# Side-chain requirements of a minibinder against a thioesterase domain

The starting design is a 90-residue minibinder that lays two helices and a long C-terminal loop against the strands of its target, a thioesterase domain-containing protein from Pseudomonadota. All structures and effects described here are computed rather than measured, with each outcome drawn from a comparison of predicted interfaces.

Target sequence: MSETDIPEGFQLHDRRSGLTEPWQPIYQRAHADGLSLGLRAGTAHVNSRHFVHGGLISALADNAMGLSCAGQLENIGGLVTVSMTLDYLDVARQGQWLEVRAKVLKAGKSLCFASTEIYADDTLCAVARGVFKVVQPR

Starting design: SEASLKDLRKDAKDILKLYYGSADIADKLLDLAAEYAKNGGDTAEEKFAAFKKKYPEITEPLVLSVLMTYLYGAAGDNTFDDLDAFDAFN

Structure prediction before any mutation:
């Protein structure tokens, strides 16, 4: 695995889940207003036509927005997705770098709001927005 | 609690304000949702269904989800608060 295949500033994303495990390695890069998740599109990420699966993009957008919001909060039990909308604007193809860049618009005590731009290399291929309910710790 | 509902309303208003560009529109929508929380049926689901039936012009899913969350809170429904062991990102 070559370091040159990963854009500058991305490091391994240490969070694991059953859904996303087959998609590893997934990378992350912090920004002032949120978090990017990224991966190099390979066979595990594409549909039968070698386009990145829309469900994968949706799941990463959800994760990137939620993690970005959680990163701006203290002493929470977690976040629950209340609503997410996503518009597909172009295809993302095997071989491209997929970047899911989330931006926090509001990180409140009860609700969070975020947006995401998703790029395949330099092409904007999707946009998303999400509302998250803050779950309080026990 | 009243303090918890106050926080929820503040956050809902801020989100609706970002969407519509107007605090007045945000407050009006939240006041309408609160009215249906009091008088719109027996369950939170019935109350929100009645709200949607009365205002079919409100179609944007993000707006509806914020109004639903506020209406449920104003109706005393704890659905989202009971997910403390559940985290969509874990």
């Amino acid at each position: 695995m070559s370091e040159t295949d990963i854009p500058e500033g991305f490091q391994l994303h240490d969070r694991r889940s059953g859904l996303t495990e087959p998609w590893q390695p997934i990378y992350q890069r912090a920004h002032a207003d949120g978090l990017s998740l990224g991966l190099r599109a390979g066979t595990a990420h594409v549909n039968s036509r070698h386009f990145v699966h829309g469900g994968l993009i949706s799941a990463l957008a959800d994760n990137a927005m939620g993690l970005s919001c959680a990163g701006q909060l203290e002493n929470i039990g977690g976040l629950v997705t209340v609503s997410m909308t996503l518009d597909y604007l172009d295809v993302a193809r095997q071989g491209q770098w997929l970047e899911v860049r989330a931006k926090v618009l509001k990180a409140g005590k009860s609700l969070c709001f975020a947006s995401t731009e998703i790029y395949a290399d330099d092409t904007l291929c999707a946009v998303a927005r999400g509302v998250f309910k803050v779950v309080q710790p026990r | 609690s009243e303090a918890s509902l106050k926080d929820l309303r503040k956050d809902a208003k801020d989100i609706l304000k970002l969407y519509y560009g107007s605090a007045d529109i945000a407050d009006k929508l939240l006041d309408l949702a609160a009215e249906y929380a009091k008088n719109g049926g027996d369950t939170a689901e019935e109350k929100f269904a009645a709200f949607k039936k009365k205002y079919p012009e409100i179609t944007e899913p993000l707006v509806l989800s914020v109004l639903m969350t506020y209406l449920y809170g104003a109706a005393g429904d704890n659905t989202f608060d009971d997910l403390d062991a559940f985290d969509a990102f874990n």

On binder helix 1, Leu8, Asp11 and Ile15 face the target segment from Lys106 to Phe113, which includes a short loop between strands. On helix 4, Leu62 and Val66 rest on target Val131. The binder's C-terminal loop pairs Asp81 with target Lys133 and sets Phe89 against target Gly66 and Leu79.

Each mutant is made from, and compared with, the best design so far, called the working design. Residues belong to the binder unless identified as the target's.

## The two helices and the target's strands

When T69V is introduced into the starting design, predicted binding improves. Thr69, on helix 4, only grazes target Val82, Leu111 and Lys133, whereas Val69 settles against target Val82 and Lys133. Leu18 and Leu62 also gain contacts. Valine keeps threonine's branched shape but trades its hydroxyl for a methyl, which probably suits these hydrocarbon neighbours, including the lysine's stem. The edit is carried forward.

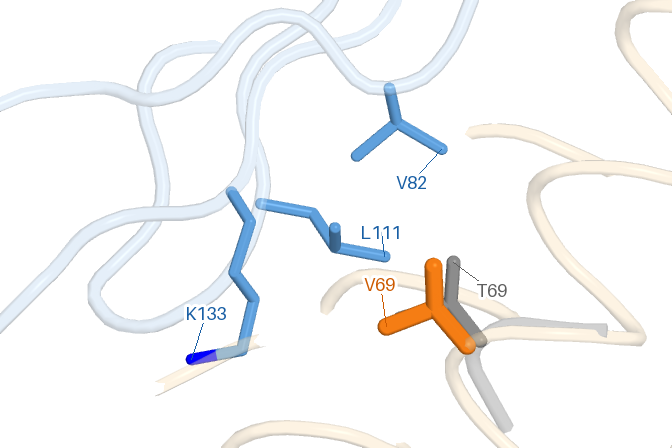
T69V beside target Val82, Leu111 and Lys133, with the old side chain in gray, the new one in orange and target residues in blue. Dashes in these pictures mark polar contacts in a single prediction; the discussion ignores those that don't recur across predictions.

The D11Y mutant's modelled grip on the target is far looser than before. Asp11, on helix 1, forms a salt bridge with target Lys106 and hydrogen bonds with the backbone of target Lys109, Ser110 and Leu111. The mutant cannot be placed reliably, so its contacts are unknown, but an aromatic ring is plausibly too bulky to replace a compact carboxylate against this loop. Asp11 stays.

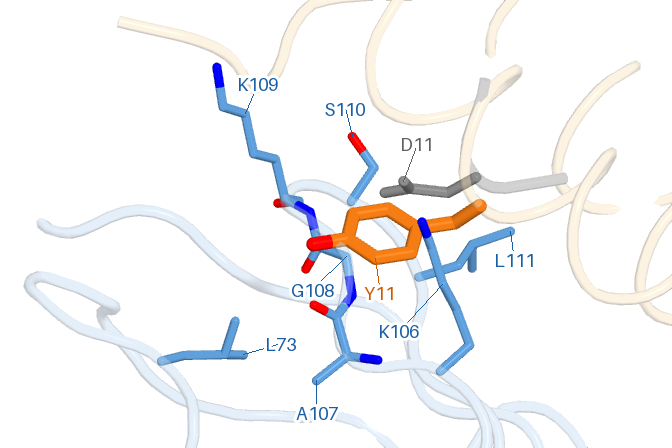
D11Y laid onto the earlier design's pose, with target Leu73 and Lys106 through Leu111.

For D11G, the prediction is that binding deteriorates sharply. Gly11 makes only glancing contact with target Leu111, and both the salt bridge and the hydrogen bonds disappear. Losing this polar network is the likely cause, although glycine may also destabilize the helix. The edit is set aside.

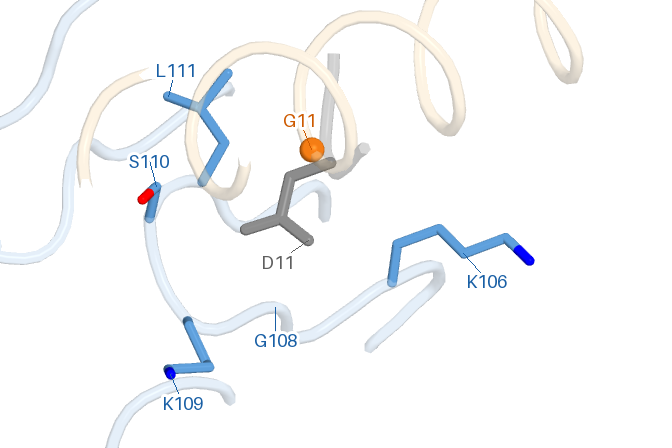
D11G with target Lys106 and Gly108 through Leu111.

With I15F in the working design, predicted binding holds steady. Ile15, on helix 1, touches target Lys106, Leu111 and Phe113, of which Phe15 keeps only the last. Asp11 loses its salt bridge, Leu62 exchanges target Phe113 for Thr85, and Phe80 gains target Val82. The gains and losses may roughly cancel, and Ile15 is retained.

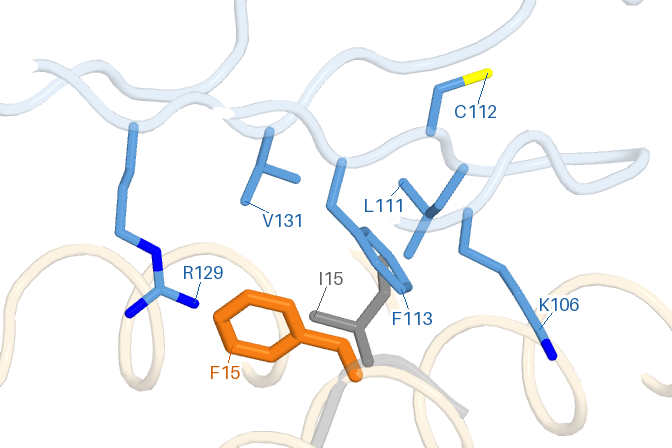
I15F among target Lys106, Leu111, Phe113, Arg129 and Val131.

## Helix 1 and the C-terminal loop

The mutant combining D11E and F89V has a far weaker predicted hold on the target. Glu11 preserves the charge and the hydrogen bonds to the target backbone, yet loses the salt bridge to target Lys106. In the C-terminal loop, Val89 keeps target Gly66 and Leu79, gives up target Asn63, and adds target Leu67, Phe132 and a backbone hydrogen bond to Leu79. Asp7 and Leu8 lose contacts with the target loop, suggesting that the longer glutamate displaces helix 1. Neither edit can be blamed alone, and neither is kept.

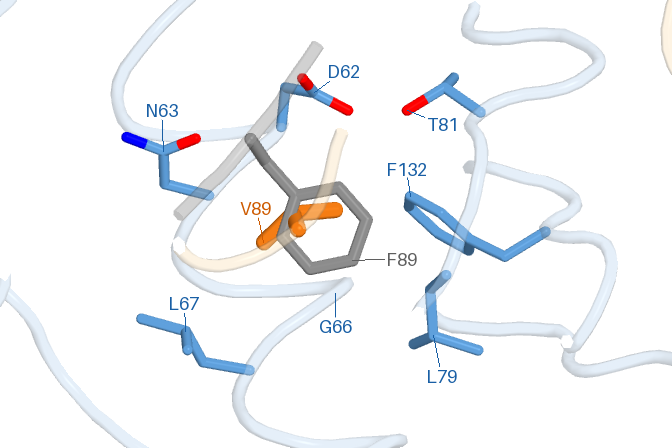
F89V with target Asn63, Gly66, Leu67, Leu79 and Phe132.

The result for Y19F is an improvement in predicted binding. Tyr19, on helix 1, merely brushes target Arg129, while Phe19 lies against both target Phe113 and Arg129. Leu18 also reaches target Phe113, and Leu62 reaches target Thr85. Without a hydroxyl that needs water or a bonding partner, the ring can probably sit closer to this patch. Y19F joins the working design.

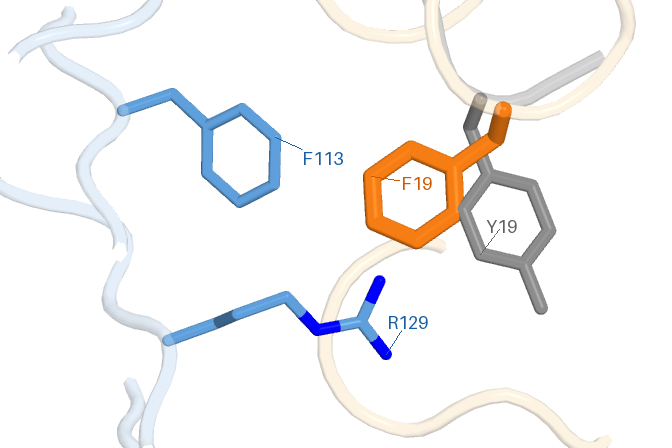
Y19F beside target Phe113 and Arg129.

When D11S and D87A are introduced together, computed binding is about unchanged. Ser11 keeps the hydrogen bonds to the backbone of target Lys109, Ser110 and Leu111, although target Lys106 loses its salt bridges to both position 11 and Asp14. In the C-terminal loop, Asp87 has no stable contact, whereas Ala87 forms a backbone hydrogen bond with target Thr81. A short hydrogen-bonding side chain may therefore matter more than charge at position 11, though D87A could be masking a cost. Neither edit is adopted.

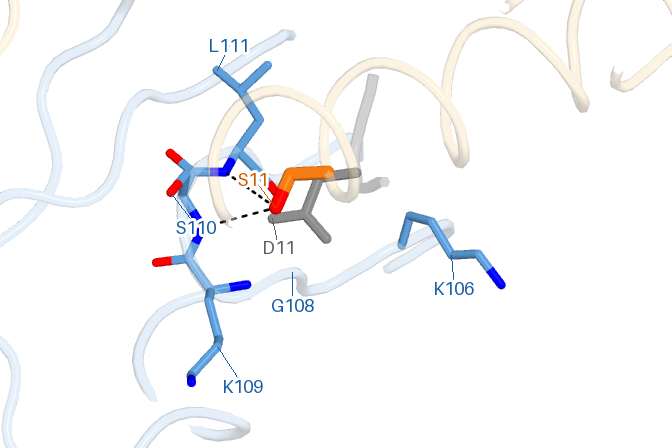
D11S against target Lys106 and Gly108 through Leu111.

## The face of the sheet and its margins

The modelled grip of the mutant carrying L62I and A85D is looser than the working design's. Leu62, on helix 4, spans target Ser83, Thr85, Phe113, Arg129 and Val131. Ile62 gains target Gly130 but leaves target Ser83, Thr85 and Arg129, perhaps because branching nearer the backbone shortens its reach. Binder position 85 makes no lasting contact as either residue, though its new charge could still contribute. Both edits are dropped.

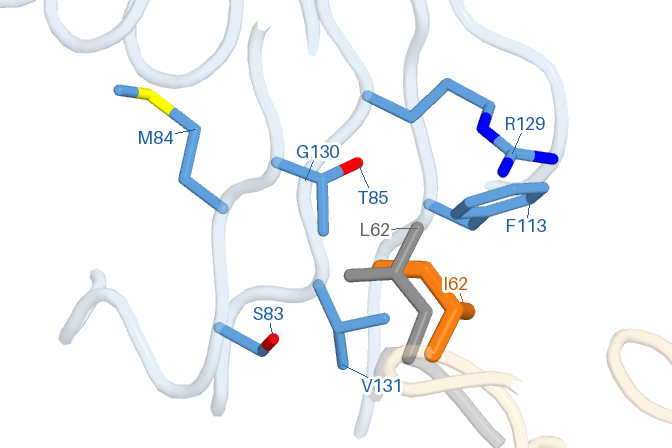
L62I over target Ser83, Thr85, Phe113 and Arg129 through Val131.

For D11Q with L62Q, predicted binding deteriorates greatly. Gln11 still hydrogen-bonds to the target backbone, but neither it nor Asp14 forms a salt bridge with target Lys106. Gln62 makes hydrogen bonds to target Ser83, Thr85 and Arg129 where leucine simply packed. These may not repay the cost of stripping water from an amide beside target Phe113 and Val131, and Gln11 may be too long for its site. The two effects cannot be separated, and the pair is discarded.

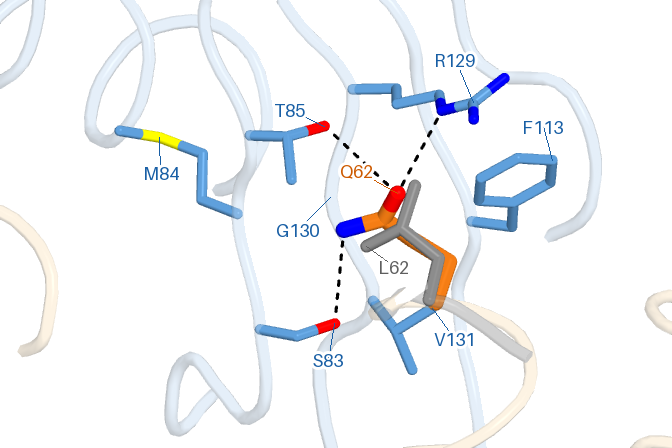
L62Q with target Ser83, Thr85, Phe113, Arg129 and Val131.

Introducing F19L and N90S leaves predicted binding about where it was. Leu19 keeps target Phe113 but not Arg129, and Leu62 loses target Val131. At the C terminus, Asn90 skims target Arg15 and Ser17, and Ser90 touches target Leu79 just as lightly. An aliphatic side chain thus seems able to do much of the ring's work at position 19. The working design is unchanged.

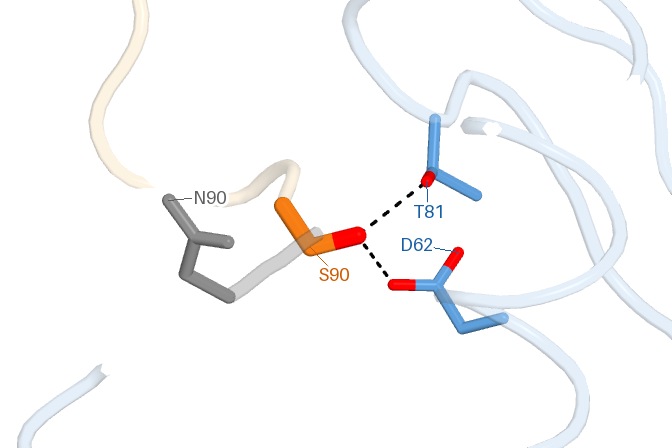
N90S near target Asp62 and Thr81, with the old binder laid onto the new pose.

The L62F mutant is expected to hold the target far more loosely. Phe62 keeps every partner of leucine and adds target Met84 and Gly130. Around it, however, Leu18 and Phe19 both lose target Phe113, and Pro61 loses target Thr85. The larger ring appears to prop its neighbours away from the sheet, so that one residue gains contacts at the expense of the whole interface. Leu62 is retained.

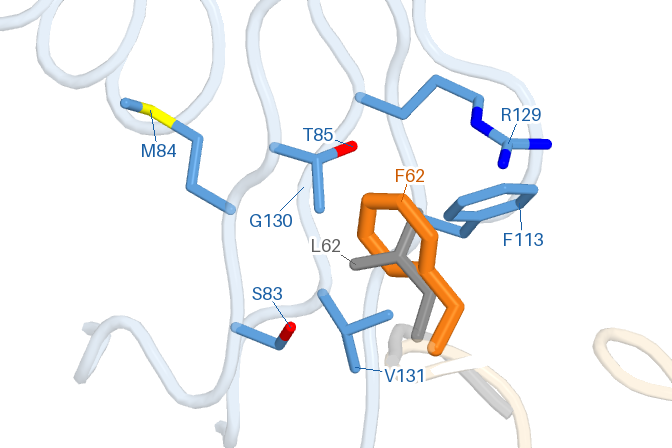
L62F over target Ser83 through Thr85, Phe113 and Arg129 through Val131.

The outcome for D7T with F19W is a decline in predicted binding. On helix 1, Asp7 rests against target Lys109, while Thr7 scarcely reaches target Lys109 and Ser110. Trp19 meets target Phe113 and Arg129 as phenylalanine does, but Leu18 loses its contact with the former. Crowding by the indole or the loss of an acid beside the lysine could each be responsible. Neither edit is kept.

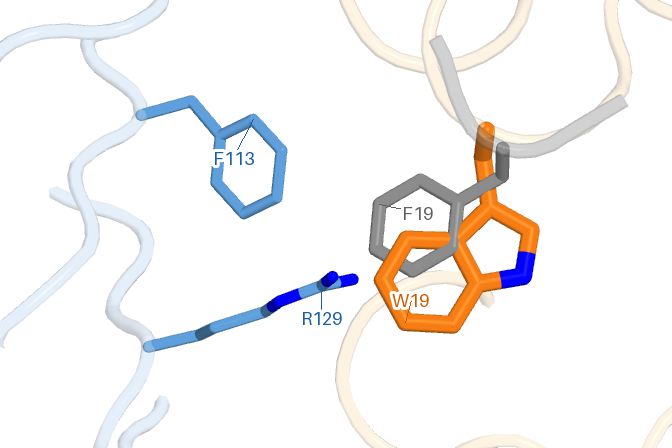
F19W beside target Phe113 and Arg129.

## Polar contacts and the rim of the interface

When S65A and D87S enter the working design, predicted binding improves. Ser65, on helix 4, hydrogen-bonds to target Ser83, whereas Ala65 lies only lightly against target Val82 and Ser83. Ser87 makes faint contact with target Thr81, where Asp87 has no steady partner. These contacts do not explain the gain. Alanine's preference for helices or the removal of a charge may help, but neither edit is tested alone. Both are carried forward.

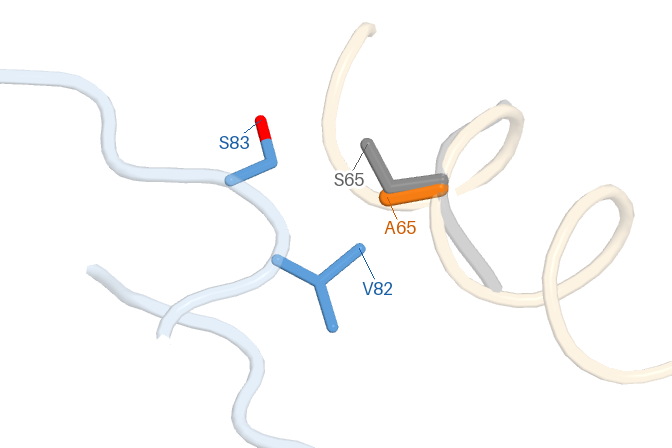
S65A beside target Val82 and Ser83.

The mutant bearing D11N and L83M has a far looser computed grip. In the working design, Asp11 holds its polar network while Leu83, in the C-terminal loop, lies on target Gly77, Gly78 and Val135. No trustworthy arrangement emerges for the mutant, so the new contacts are unknown. Asparagine loses the charge and replaces a hydrogen-bond acceptor with a donor, which could suit the target backbone poorly, but the more flexible methionine may also contribute. Both edits are rejected.

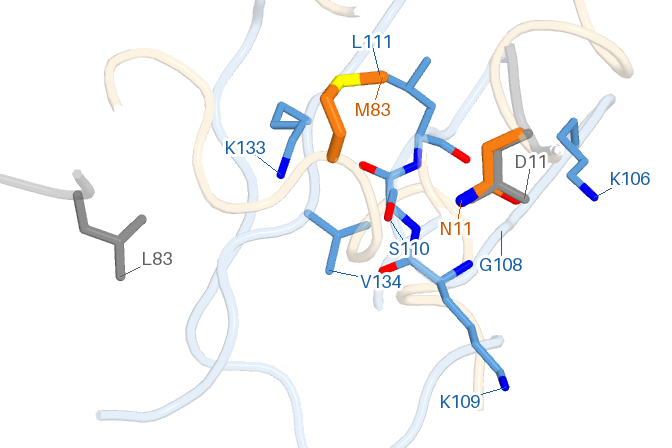
The D11N and L83M mutant laid onto the earlier design's pose, with target Lys106, Gly108 through Leu111, Lys133 and Val134.

For F19S with D81N, the prediction is weaker binding. Ser19 has no stable contact in place of the ring's packing on target Phe113 and Arg129. In the C-terminal loop, Asn81 reduces the salt bridge with target Lys133 to a hydrogen bond, and Phe89 and Asn90 both let go of target Asn63. Lost hydrophobic cover and lost charge pairing are both plausible causes, and neither edit is retained.

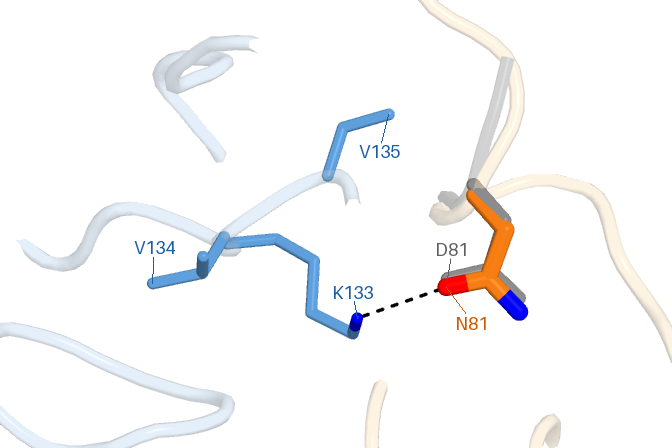
D81N with target Lys133, Val134 and Val135.

With Y36F and E60D introduced, modelled binding holds steady. Position 36, on helix 2, has no persistent target contact with either ring. Glu60, in the loop before helix 4, forms a salt bridge with target Arg129, which the shorter Asp60 hardly reaches. That bridge seems to contribute little, perhaps because water competes for both charges. The working design stays as it is.

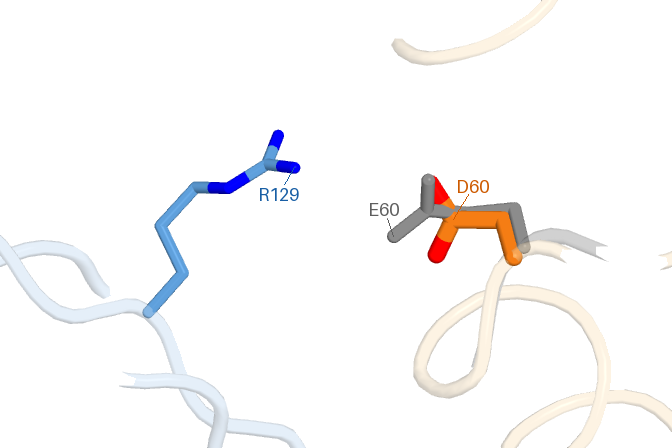
E60D beside target Arg129.

The L8Y mutant's predicted grip is far looser than before. Tyr8, on helix 1, keeps leucine's contacts with target Ser110 and Leu111 and extends to target Lys133. Meanwhile, Phe80 loses target Val82, Leu83 loses target Gly78, and Asn90 loses its hydrogen bond to target Asn63. The bulkier side chain probably disturbs the seating of the C-terminal loop, and Leu8 is kept.

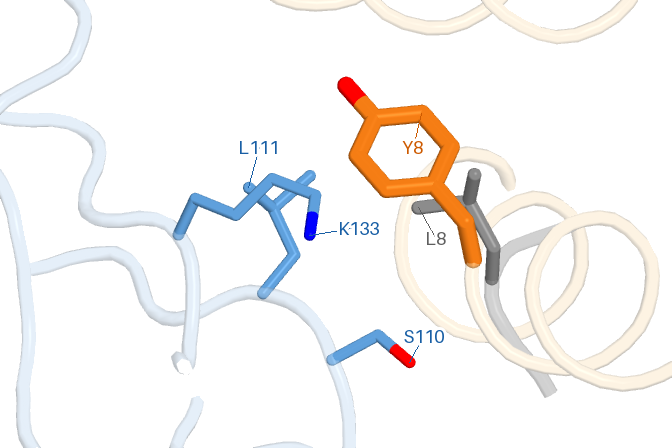
L8Y with target Ser110, Leu111 and Lys133.

## The interface as a whole

The best design of the series carries Y19F, S65A, T69V and D87S. Its predicted binding is far better than that of the starting design, and its interface is modelled with confidence.

Final design: SEASLKDLRKDAKDILKLFYGSADIADKLLDLAAEYAKNGGDTAEEKFAAFKKKYPEITEPLVLAVLMVYLYGAAGDNTFDDLDAFSAFN

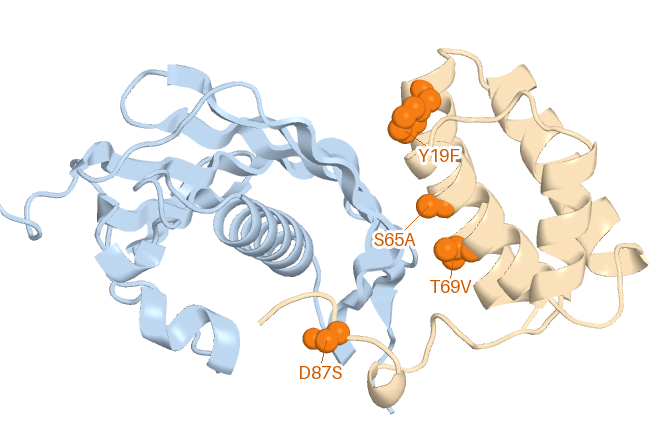
The whole final complex, with the target in pale blue, the binder in pale orange and side chains that differ from the start as orange spheres.

The predictions favor a short hydrogen-bonding side chain at binder position 11, facing the backbone of target Lys109 to Leu111. Aspartate fills this role and also pairs with target Lys106, while serine is tolerated alongside D87A. Glycine and tyrosine fare very poorly, as do the double mutants containing glutamate, glutamine or asparagine.

Across the sheet, they favor nonpolar side chains of closely matched size: Val69 against target Val82 and Lys133, Leu62 reaching from target Ser83 to Val131, and Leu8 on target Ser110 and Leu111. Target Phe113 is well served by isoleucine or phenylalanine at binder position 15, and by phenylalanine, or perhaps leucine, at position 19. Ala65 and Ser87 are favored as a pair. Asp81, Leu83 and Phe89 hold the C-terminal loop against the target, although their separate contributions remain untested.

The predictions argue against stripping position 11 of its hydrogen bonds and against aromatic rings at positions 8 and 62, which add local contacts while costing others elsewhere. Less certainly, since the evidence comes from paired edits, they also disfavor isoleucine or glutamine at position 62 and serine or tryptophan at position 19.